Substitutions in a nanobody against bacterial 8-oxo-dGTP diphosphatase

Target, bacterial 8-oxo-dGTP diphosphatase: MFLTTLCYIEKDDCYLMLHRVKKENDLNHDKWIGVGGKFEAEEMPEECMMREVKEETGLTLTSYRARGVITFISNEWGTEYMHLFTADQFTGEITDCDEGELVWVPKKEIKDLKLWEGDKIFLRLLDECEEYFSLKLVYEGDTLVDKKLIIAGKEQKAE

Starting nanobody, numbered sequentially along the chain: QVQLQESGGGLVQAGGSLRLSCAASGIDIREAVVAWYRQTPGKQRERIAIIPIDRRIKYVDSVKGRFTISRDDAKNTMYLQMNSLIPEDTAVYYCNLRSGGYPDRKEFWGRGTQVTVSS

This is the structural model for those sequences.
């Protein structure tokens, strides 16, 4: 199974979004996503998240929150646990990213971006829910076919 | 840099067998999803066999029971054993490798190898 992180960095009511347009072999091509990646050996989720942010953006995070865990179930990839973060304080300046273009996008405009269907769900949760959440997303190929949401130990409707 | 090198294609009589190999470099296939695709002229490339990261192998119906996908992690190589070949199996066969979790998903292709099944 895969272990990963994804971070949405905040500034002035914007998220820092990565428009995946520089790599031809990238299965996220032309999608907008957060900054993240796969764990290296012996990393905590926070260590992975901070390393990936530094590598992809040049920024050093000084304040962040663990927002939830996304459990991806795929008939074609297998199982993945992704640790989801937001960060609102950082130092440094944005550097070029090999995977695409980094753009500050107003939170109200996020819904208009070319996103994975599952990302729409947890991006909405980031805006609407202050509590730590657990979200399962079930895929057949690229199609989202089931979802389950738990907040504070109680099952909720995932929207 | 990830590179995939295929071998083992060629001409074979119907009822015969071939074994395709795909050697990977620049990535540990143990940490990847591996698959075989094929393509006939004028059609879209079709995935025929896959080993996902949880190792639950899947085949399309047209090859099930005749083809076997496998991997040798020590040699960093994947295989397709093709038995009981029929003329409809004539195609270019591609190995495919997918790496990374959701934020880093990458896909790599081999150059393809021709398999021709004579009647």
């Amino acid at each position: 199974m895969f272990l990963t992180t994804l971070c949405y960095i905040e500034k002035d009511d914007c998220y820092l979004m990565l428009h995946r347009v520089k790599k031809e072999n990238d299965l996220n091509h032309d999608k907008w996503i957060g900054v993240g990646g796969k764990f290296e050996a012996e990393e905590m989720p926070e260590e992975c998240m901070m390393r990936e942010v530094k590598e992809e953006t040049g920024l050093t995070l000084t304040s962040y929150r663990a927002r939830g865990v996304i459990t991806f179930i795929s008939n074609e990839w297998g199982t993945e646990y992704m640790h989801l973060f937001t960060a609102d304080q950082f130092t440094g300046e944005i550097t070029d990213c090999d995977e695409g273009e980094l753009v500050w996008v107003p939170k109200k405009e996020i819904k208009d971006l070319k996103l994975w269907e599952g990302d729409k769900i947890f991006l909405r949760l980031l805006d609407e829910c202050e509590e730590y959440f657990s979200l399962k997303l079930v895929y057949e190929g690229d199609t989202l076919v089931d979802k389950k949401l738990i907040i504070a130990g109680k099952e909720q409707k995932a929207e | 840099q990830v590179q995939l090198q295929e071998s083992g294609g060629g001409l074979v009589q119907a009822g015969g067998s071939l074994r395709l190999s795909c050697a990977a470099s620049g990535i540990d296939i143990r940490e990847a999803v591996v698959a075989w695709y094929r393509q006939t002229p004028g059609k879209q490339r079709e995935r025929i066999a896959i080993i996902p990261i949880d190792r639950r192998i899947k085949y399309v119906d047209s090859v099930k029971g005749r083809f076997t996908i496998s991997r040798d992690d020590a040699k960093n190589t994947m295989y397709l054993q093709m038995n009981s070949l029929i003329p409809e199996d004539t195609a270019v066969y591609y190995c495919n490798l997918r790496s990374g979790g959701y934020p880093d998903r990458k896909e790599f292709w081999g150059r393809g190898t021709q398999v021709t099944v004579s009647s």

All structures and effects on binding described here are computed, and none has been tested by experiment.

The first variant, p.Val33Phe + p.Arg98Asn + p.Arg105Tyr, is expected to be a much weaker binder than the starting design. All three original side chains rest against target Trp77, and the arginines form salt bridges with target Glu76 and Glu80. Losing that charge pairing may matter, but the variant cannot be placed reliably on the target.

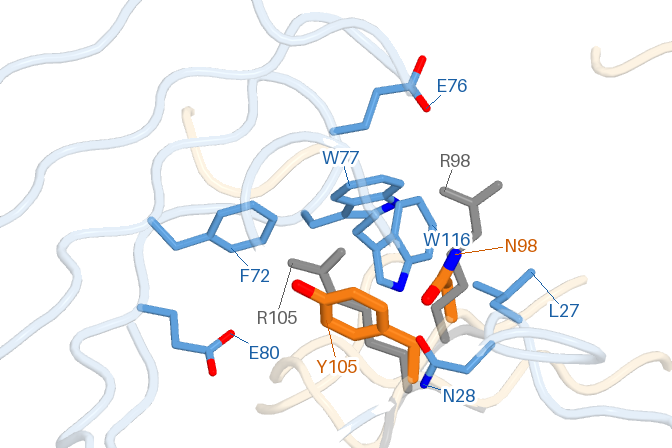
Close-up of p.Arg105Tyr + p.Arg98Asn near target Glu76, Trp77 and Glu80, with old side chains gray, new ones orange and target residues blue. Dashes in these pictures mark polar contacts in a single prediction; the discussion ignores those that don't recur across predictions.

With p.Glu107Leu, the modelled interaction gets much weaker. In CDR3, Glu107 lies against target Leu27 and shares a backbone hydrogen bond with target Asn25. Leucine could in principle do both, yet no dependable complex emerges, so the contacts leave the loss unexplained.

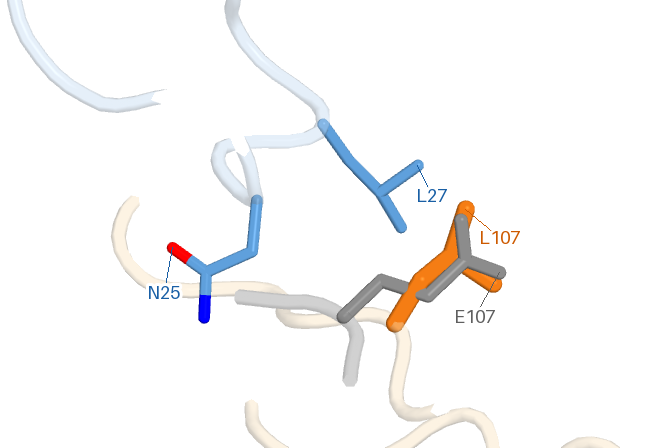
The p.Glu107Leu site beside target Asn25 and Leu27.

The CDR3 substitution p.Asp104Leu is strongly disfavored by the calculation. It removes a negative charge close to target Glu99, but leaves the binding mode uncertain. A hydrophobic side chain may suit these polar surroundings even less than the acid does.

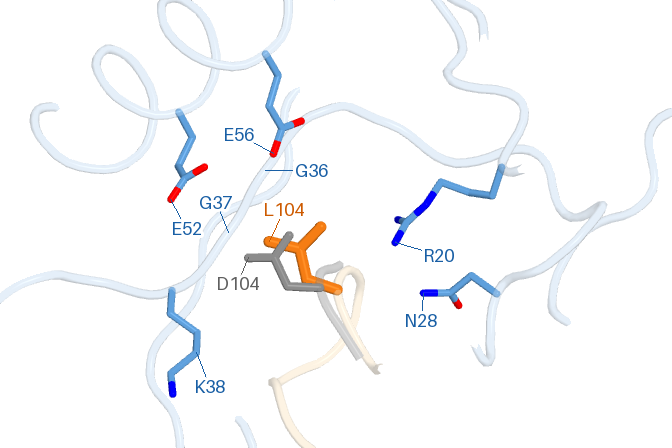
The p.Asp104Leu site among target Arg20, Gly36 and Glu56.

Combining p.Gly101Ser + p.Asp104Trp + p.Phe108Tyr makes the modelled interaction much weaker. Ser101 reaches target Phe2 and Lys38, and Trp104 packs against target Leu6, Ile33 and Val35 through Gly37, while Tyr108 only grazes target Asn25. Binder Val33 and Ile53 lose, respectively, their packing and backbone bond with target Trp77, suggesting that the added bulk displaces other loops.

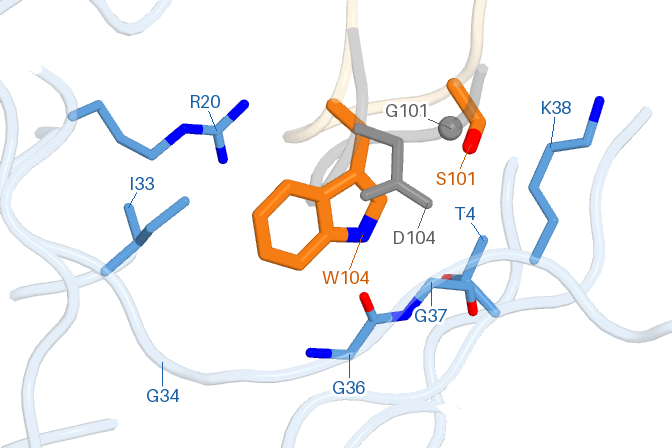
View of p.Asp104Trp + p.Gly101Ser with target Ile33, Gly36 and Lys38.

The variant p.Ala32Ser + p.Val33Ile + p.Asp104Asn + p.Lys106Phe is expected to be a stronger binder and becomes the best design so far. In CDR1, Ser32 makes no lasting contact, while Ile33 adds target Glu76 to its packing with Trp77. Neutral Asn104 hydrogen bonds to target Arg20, Glu56 and the Gly36 backbone. Phe106 gives up a salt bridge to target Glu99, but removes a positive charge near target Arg20 and lies along Lys23, Asn25 and Asp26. Relief of charge repulsion plausibly helps, though no substitution is isolated. All four carry forward.

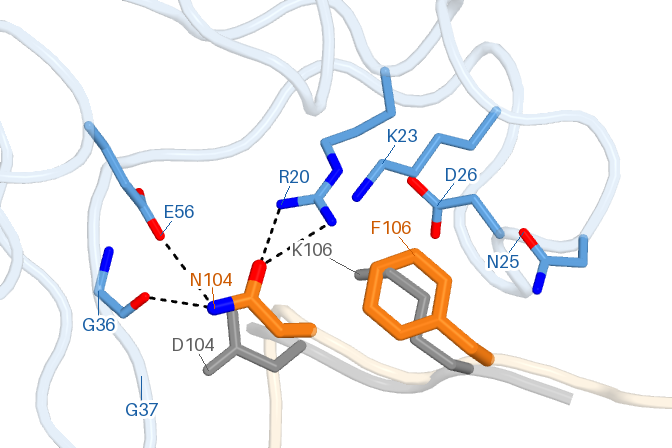
View of p.Lys106Phe + p.Asp104Asn with target Arg20, Lys23, Asn25 and Glu56.

On this new background, p.Gly101Leu is disfavored by the calculation. Glycine hardly reaches the target, whereas leucine packs against its Phe2, Thr4 and Lys38. These added contacts do not account for the decline.

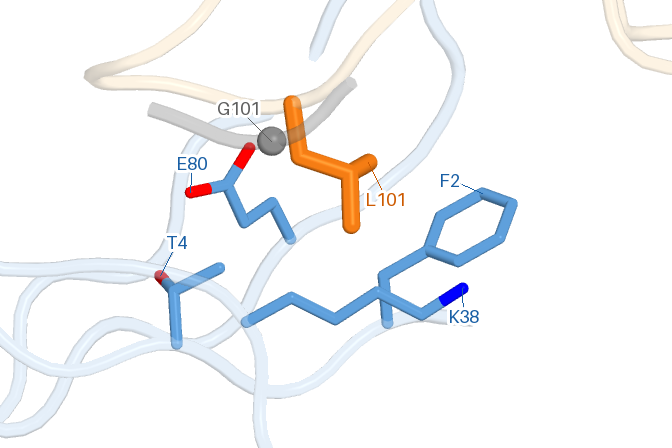
The p.Gly101Leu site facing target Phe2, Thr4 and Lys38.

With p.Asn104Val, the nanobody is expected to be a far weaker binder. The hydrogen bonds to target Arg20, Glu56 and Gly36 disappear, and valine makes only glancing contact in return. This argues that the polar amide is useful here.

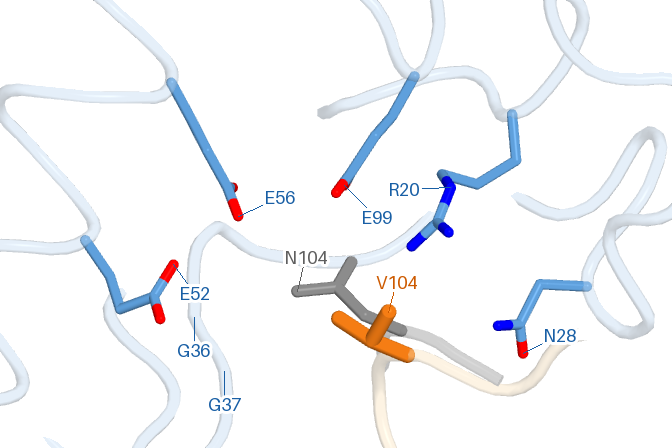
The p.Asn104Val site near target Arg20, Gly36 and Glu56.

The calculation strongly disfavors p.Ile33Thr + p.Pro52Arg + p.Gly101Ser + p.Tyr102Trp. Beforehand, binder Ile33 and Pro52 touch target Glu76, and Tyr102 sits among target Ile33, Phe72, Met82 and Trp116 while hydrogen bonding to Asp119. Tryptophan is larger and lacks the hydroxyl, but with several changes and no trustworthy structure, the cause stays open.

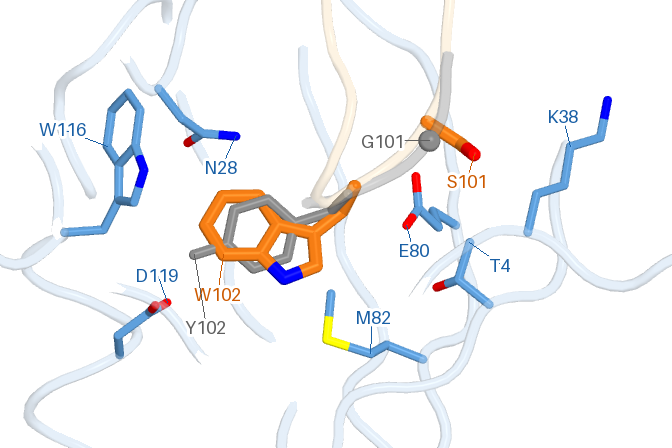
View of p.Tyr102Trp + p.Gly101Ser with target Lys38, Met82, Trp116 and Asp119.

For p.Ile50Leu + p.Ile53Phe + p.Asn104Leu + p.Arg105Gly, the modelled interaction gets far weaker. In CDR2, Leu50 draws back from target Glu76, and Phe53 loses the backbone bond to it. Leu104 cannot make asparagine's side-chain hydrogen bonds. Gly105 keeps a backbone bond to target Leu27 but loses arginine's packing and its salt bridge to target Glu80. The damage appears spread over both loops.

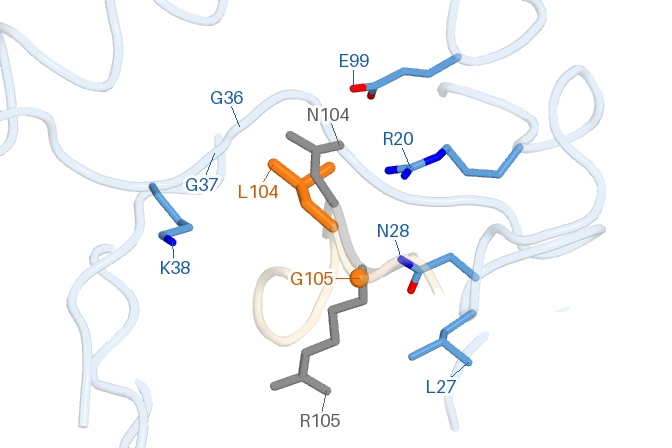
View of p.Asn104Leu + p.Arg105Gly with target Arg20, Leu27 and Gly36.

The substitution p.Glu107Trp is heavily disfavored by the calculation. Tryptophan retains the backbone pairing with target Asn25 and the contact with Leu27, and also reaches Trp77. However, binder Ile33 and Pro52 lose their packing with target Glu76, and framework Arg47 loses its salt bridge to it. The large ring may disturb this neighboring patch.

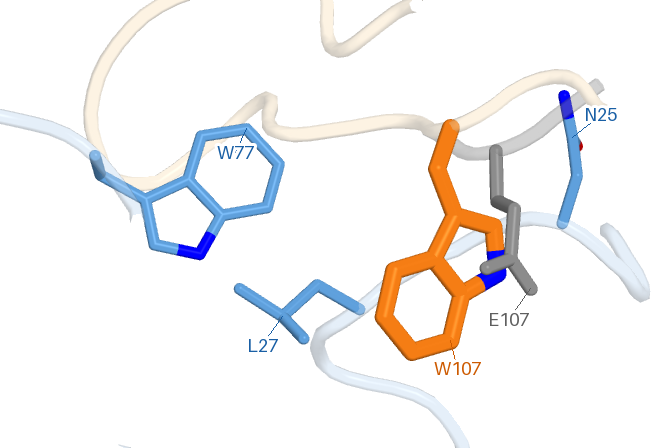
The p.Glu107Trp site beside target Asn25, Leu27 and Trp77.

The variant p.Glu31Met + p.Pro103Tyr + p.Phe106His is expected to be a weaker binder than the best design so far. Met31 loses the salt bridge to target Lys38, and His106 packs only with target Asn25. Tyr103 extends to target Met82, Trp116 and Asp119, while binder Tyr102 loses target Ile33 and Met82. The adjacent tyrosines may be competing for one pocket.

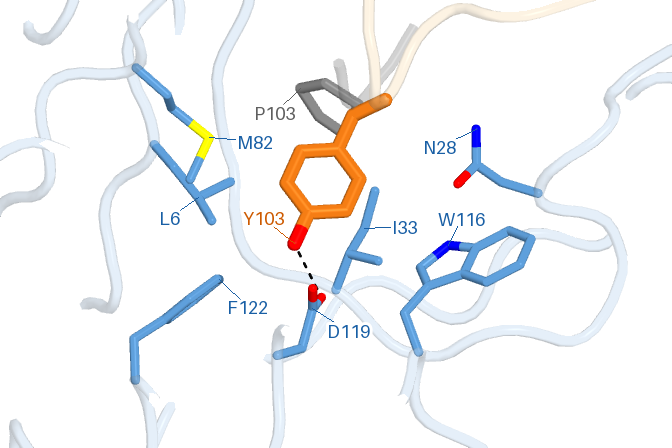
The p.Pro103Tyr site among target Leu6, Met82, Trp116 and Asp119.

With p.Phe106Tyr, the modelled interaction gets stronger, and this variant becomes the best design so far. The ring stays against target Asn25 and Asp26, loses Lys23 and gains a hydrogen bond to Glu99. The added hydroxyl probably suits this polar surface by offering a hydrogen bond without introducing a charge.

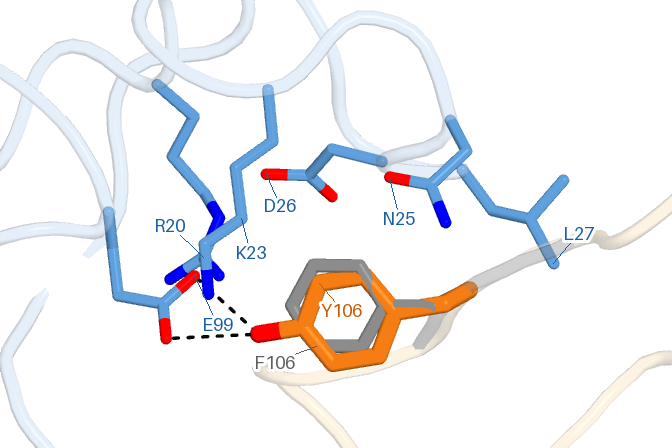
The p.Phe106Tyr site near target Lys23, Asn25, Asp26 and Glu99.

Adding p.Gly101Thr + p.Tyr102Glu + p.Arg105Ser is expected to give a much weaker binder. Thr101 gains packing with target Phe2, Thr4 and Lys38, but Glu102 gives up most of tyrosine's pocket contacts and puts an acid beside target Asp119. Ser105 also lacks the salt bridge to target Glu80. Either loss could outweigh the new packing.

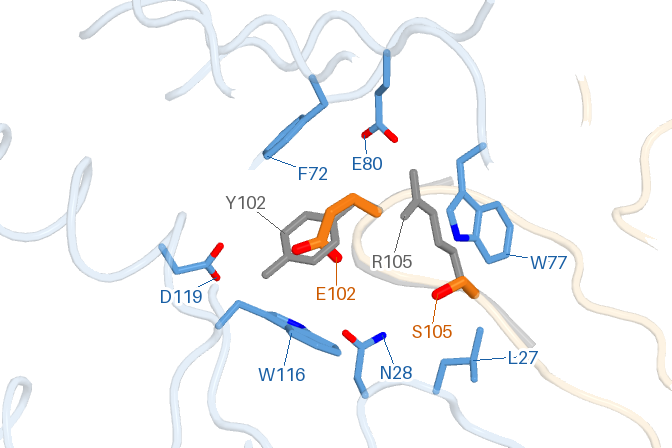
View of p.Tyr102Glu + p.Arg105Ser with target Phe72, Glu80, Trp116 and Asp119.

The calculation disfavors p.Pro103Ile. Isoleucine reproduces proline's packing with target Leu6, Ile33 and Gly36, and its backbone still bonds to target Arg20 and Asn28. The cost may be indirect, since binder Tyr102 loses target Ile33 and Met82, and binder Ile53 loses target Phe2.

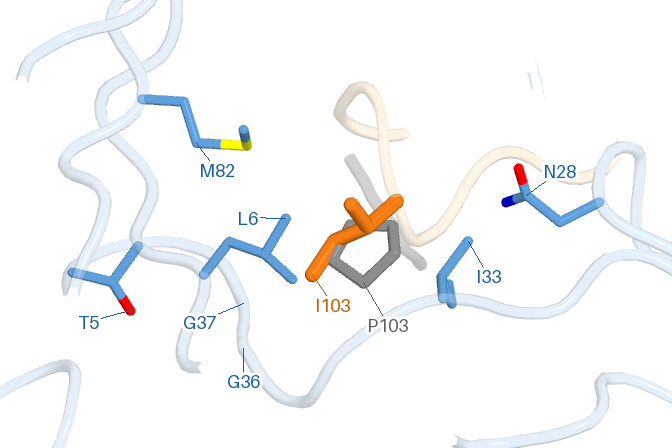
The p.Pro103Ile site among target Leu6, Ile33, Gly36 and Met82.

When p.Arg105Ser is made alone, the modelled interaction gets much weaker. Serine preserves the contacts with target Leu27 but loses the Trp77 packing and Glu80 salt bridge, and binder Ile33 and Ile53 lose contacts with target Glu76. Arginine's length and charge seem well matched to a surface with both aromatic and acidic groups.

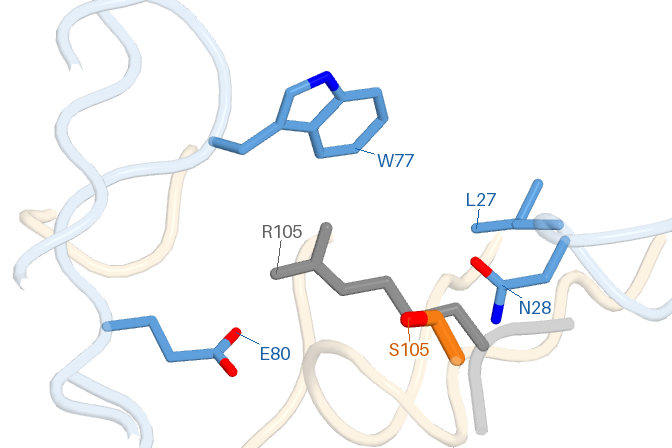
The p.Arg105Ser site beside target Leu27, Trp77 and Glu80.

The combination p.Asp54Glu + p.Gly101Val + p.Pro103Ile is favored by the calculation and carries forward as the best design so far. Where Asp54 has no stable contact, the longer Glu54 hydrogen bonds to the backbone of target Met1 and Thr79. Its CDR2 neighbors Ile53 and Arg55 gain bonds to the target backbone at Gly78 and Ser74. Val101 packs against target Phe2, Thr4 and Lys38, and Ile103 keeps proline's contacts. Since Ile103 alone is disfavored, the gain presumably depends on Glu54, Val101 or the combination.

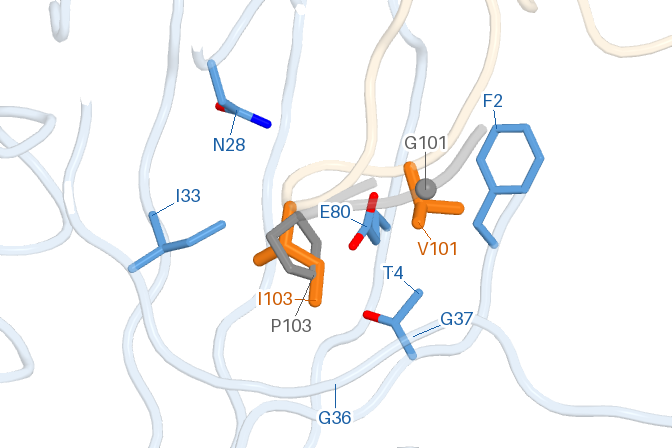
View of p.Pro103Ile + p.Gly101Val with target Phe2, Thr4, Ile33 and Gly36.

With p.Ile33Val + p.Arg98Glu + p.Glu107Phe, the nanobody is expected to be a weaker binder. Val33 no longer reaches target Glu76, and Glu98 replaces a salt bridge to that residue with a like charge, also losing target Trp77. Phe107 keeps the backbone bonds to target Asn25. Repulsion at target Glu76 is a plausible cause, although it is not isolated.

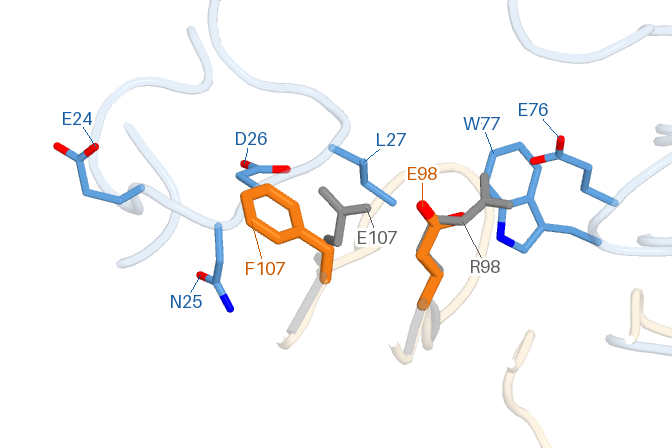
View of p.Glu107Phe + p.Arg98Glu with target Asn25, Leu27, Glu76 and Trp77.

The variant p.Arg98Ser + p.Ile103Asp + p.Arg105Gly + p.Tyr106Arg is strongly disfavored by the calculation. No convincing complex forms in the model, so any explanation rests on the old contacts. The substitutions remove both arginines lying against target Leu27 and Trp77, put an acid at the hydrophobic patch of target Leu6 and Ile33, and may bring a positive charge near target Arg20.

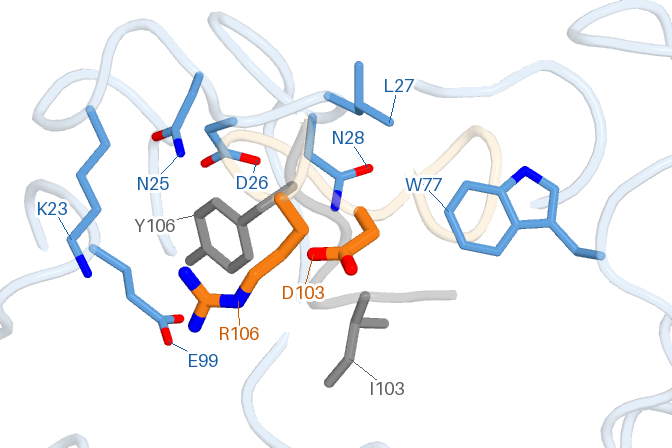
View of p.Ile103Asp + p.Tyr106Arg laid onto the earlier design's pose, with target Lys23, Asn25, Asn28 and Glu99.

The best design overall carries p.Ala32Ser + p.Val33Ile + p.Asp54Glu + p.Gly101Val + p.Pro103Ile + p.Asp104Asn + p.Lys106Tyr. It is expected to be a much stronger binder than the starting nanobody, and its interface is predicted with confidence.

Final sequence: QVQLQESGGGLVQAGGSLRLSCAASGIDIRESIVAWYRQTPGKQRERIAIIPIERRIKYVDSVKGRFTISRDDAKNTMYLQMNSLIPEDTAVYYCNLRSGVYINRYEFWGRGTQVTVSS

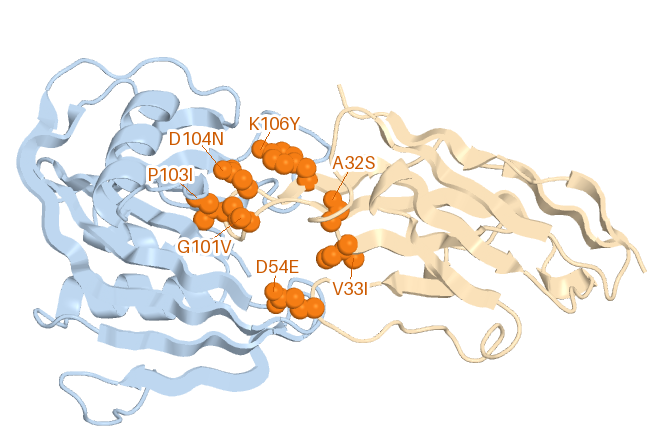
The whole final complex, with the target pale blue, the binder pale orange and side chains that differ from the start as orange spheres.

Against this target, the predictions favor an interface carried largely by CDR3. Binder Tyr102 sets its ring against target Phe72 and Trp116 and hydrogen bonds to Asp119, flanked by modest nonpolar residues at 101 and 103, although Val101 and Ile103 are favored only in combination with Glu54. Position 104 prefers neutral, polar asparagine, and position 106 an aromatic ring with a hydroxyl; both bond to target Arg20 in the final model. Arginine is favored at 98, paired with target Glu76, and at 105, where packing against target Leu27 and Trp77 persists even though the final model lacks the Glu80 salt bridge. Glu107 is best retained beside target Asn25.

Outside CDR3, the favored arrangement surrounds target Glu76 and Trp77 with nonpolar binder Ile33, Pro52 and Ile53 and positively charged Arg47. Binder Glu31 pairs with target Lys38, and Glu54 reaches the target backbone. The predictions argue against hydrophobic replacements at 104 or 107, leucine at 101 and a short side chain at 105. Less directly, they also argue against acids at 98, 102 or 103, and against bulky rings that gain local contacts while loosening the rest of the interface.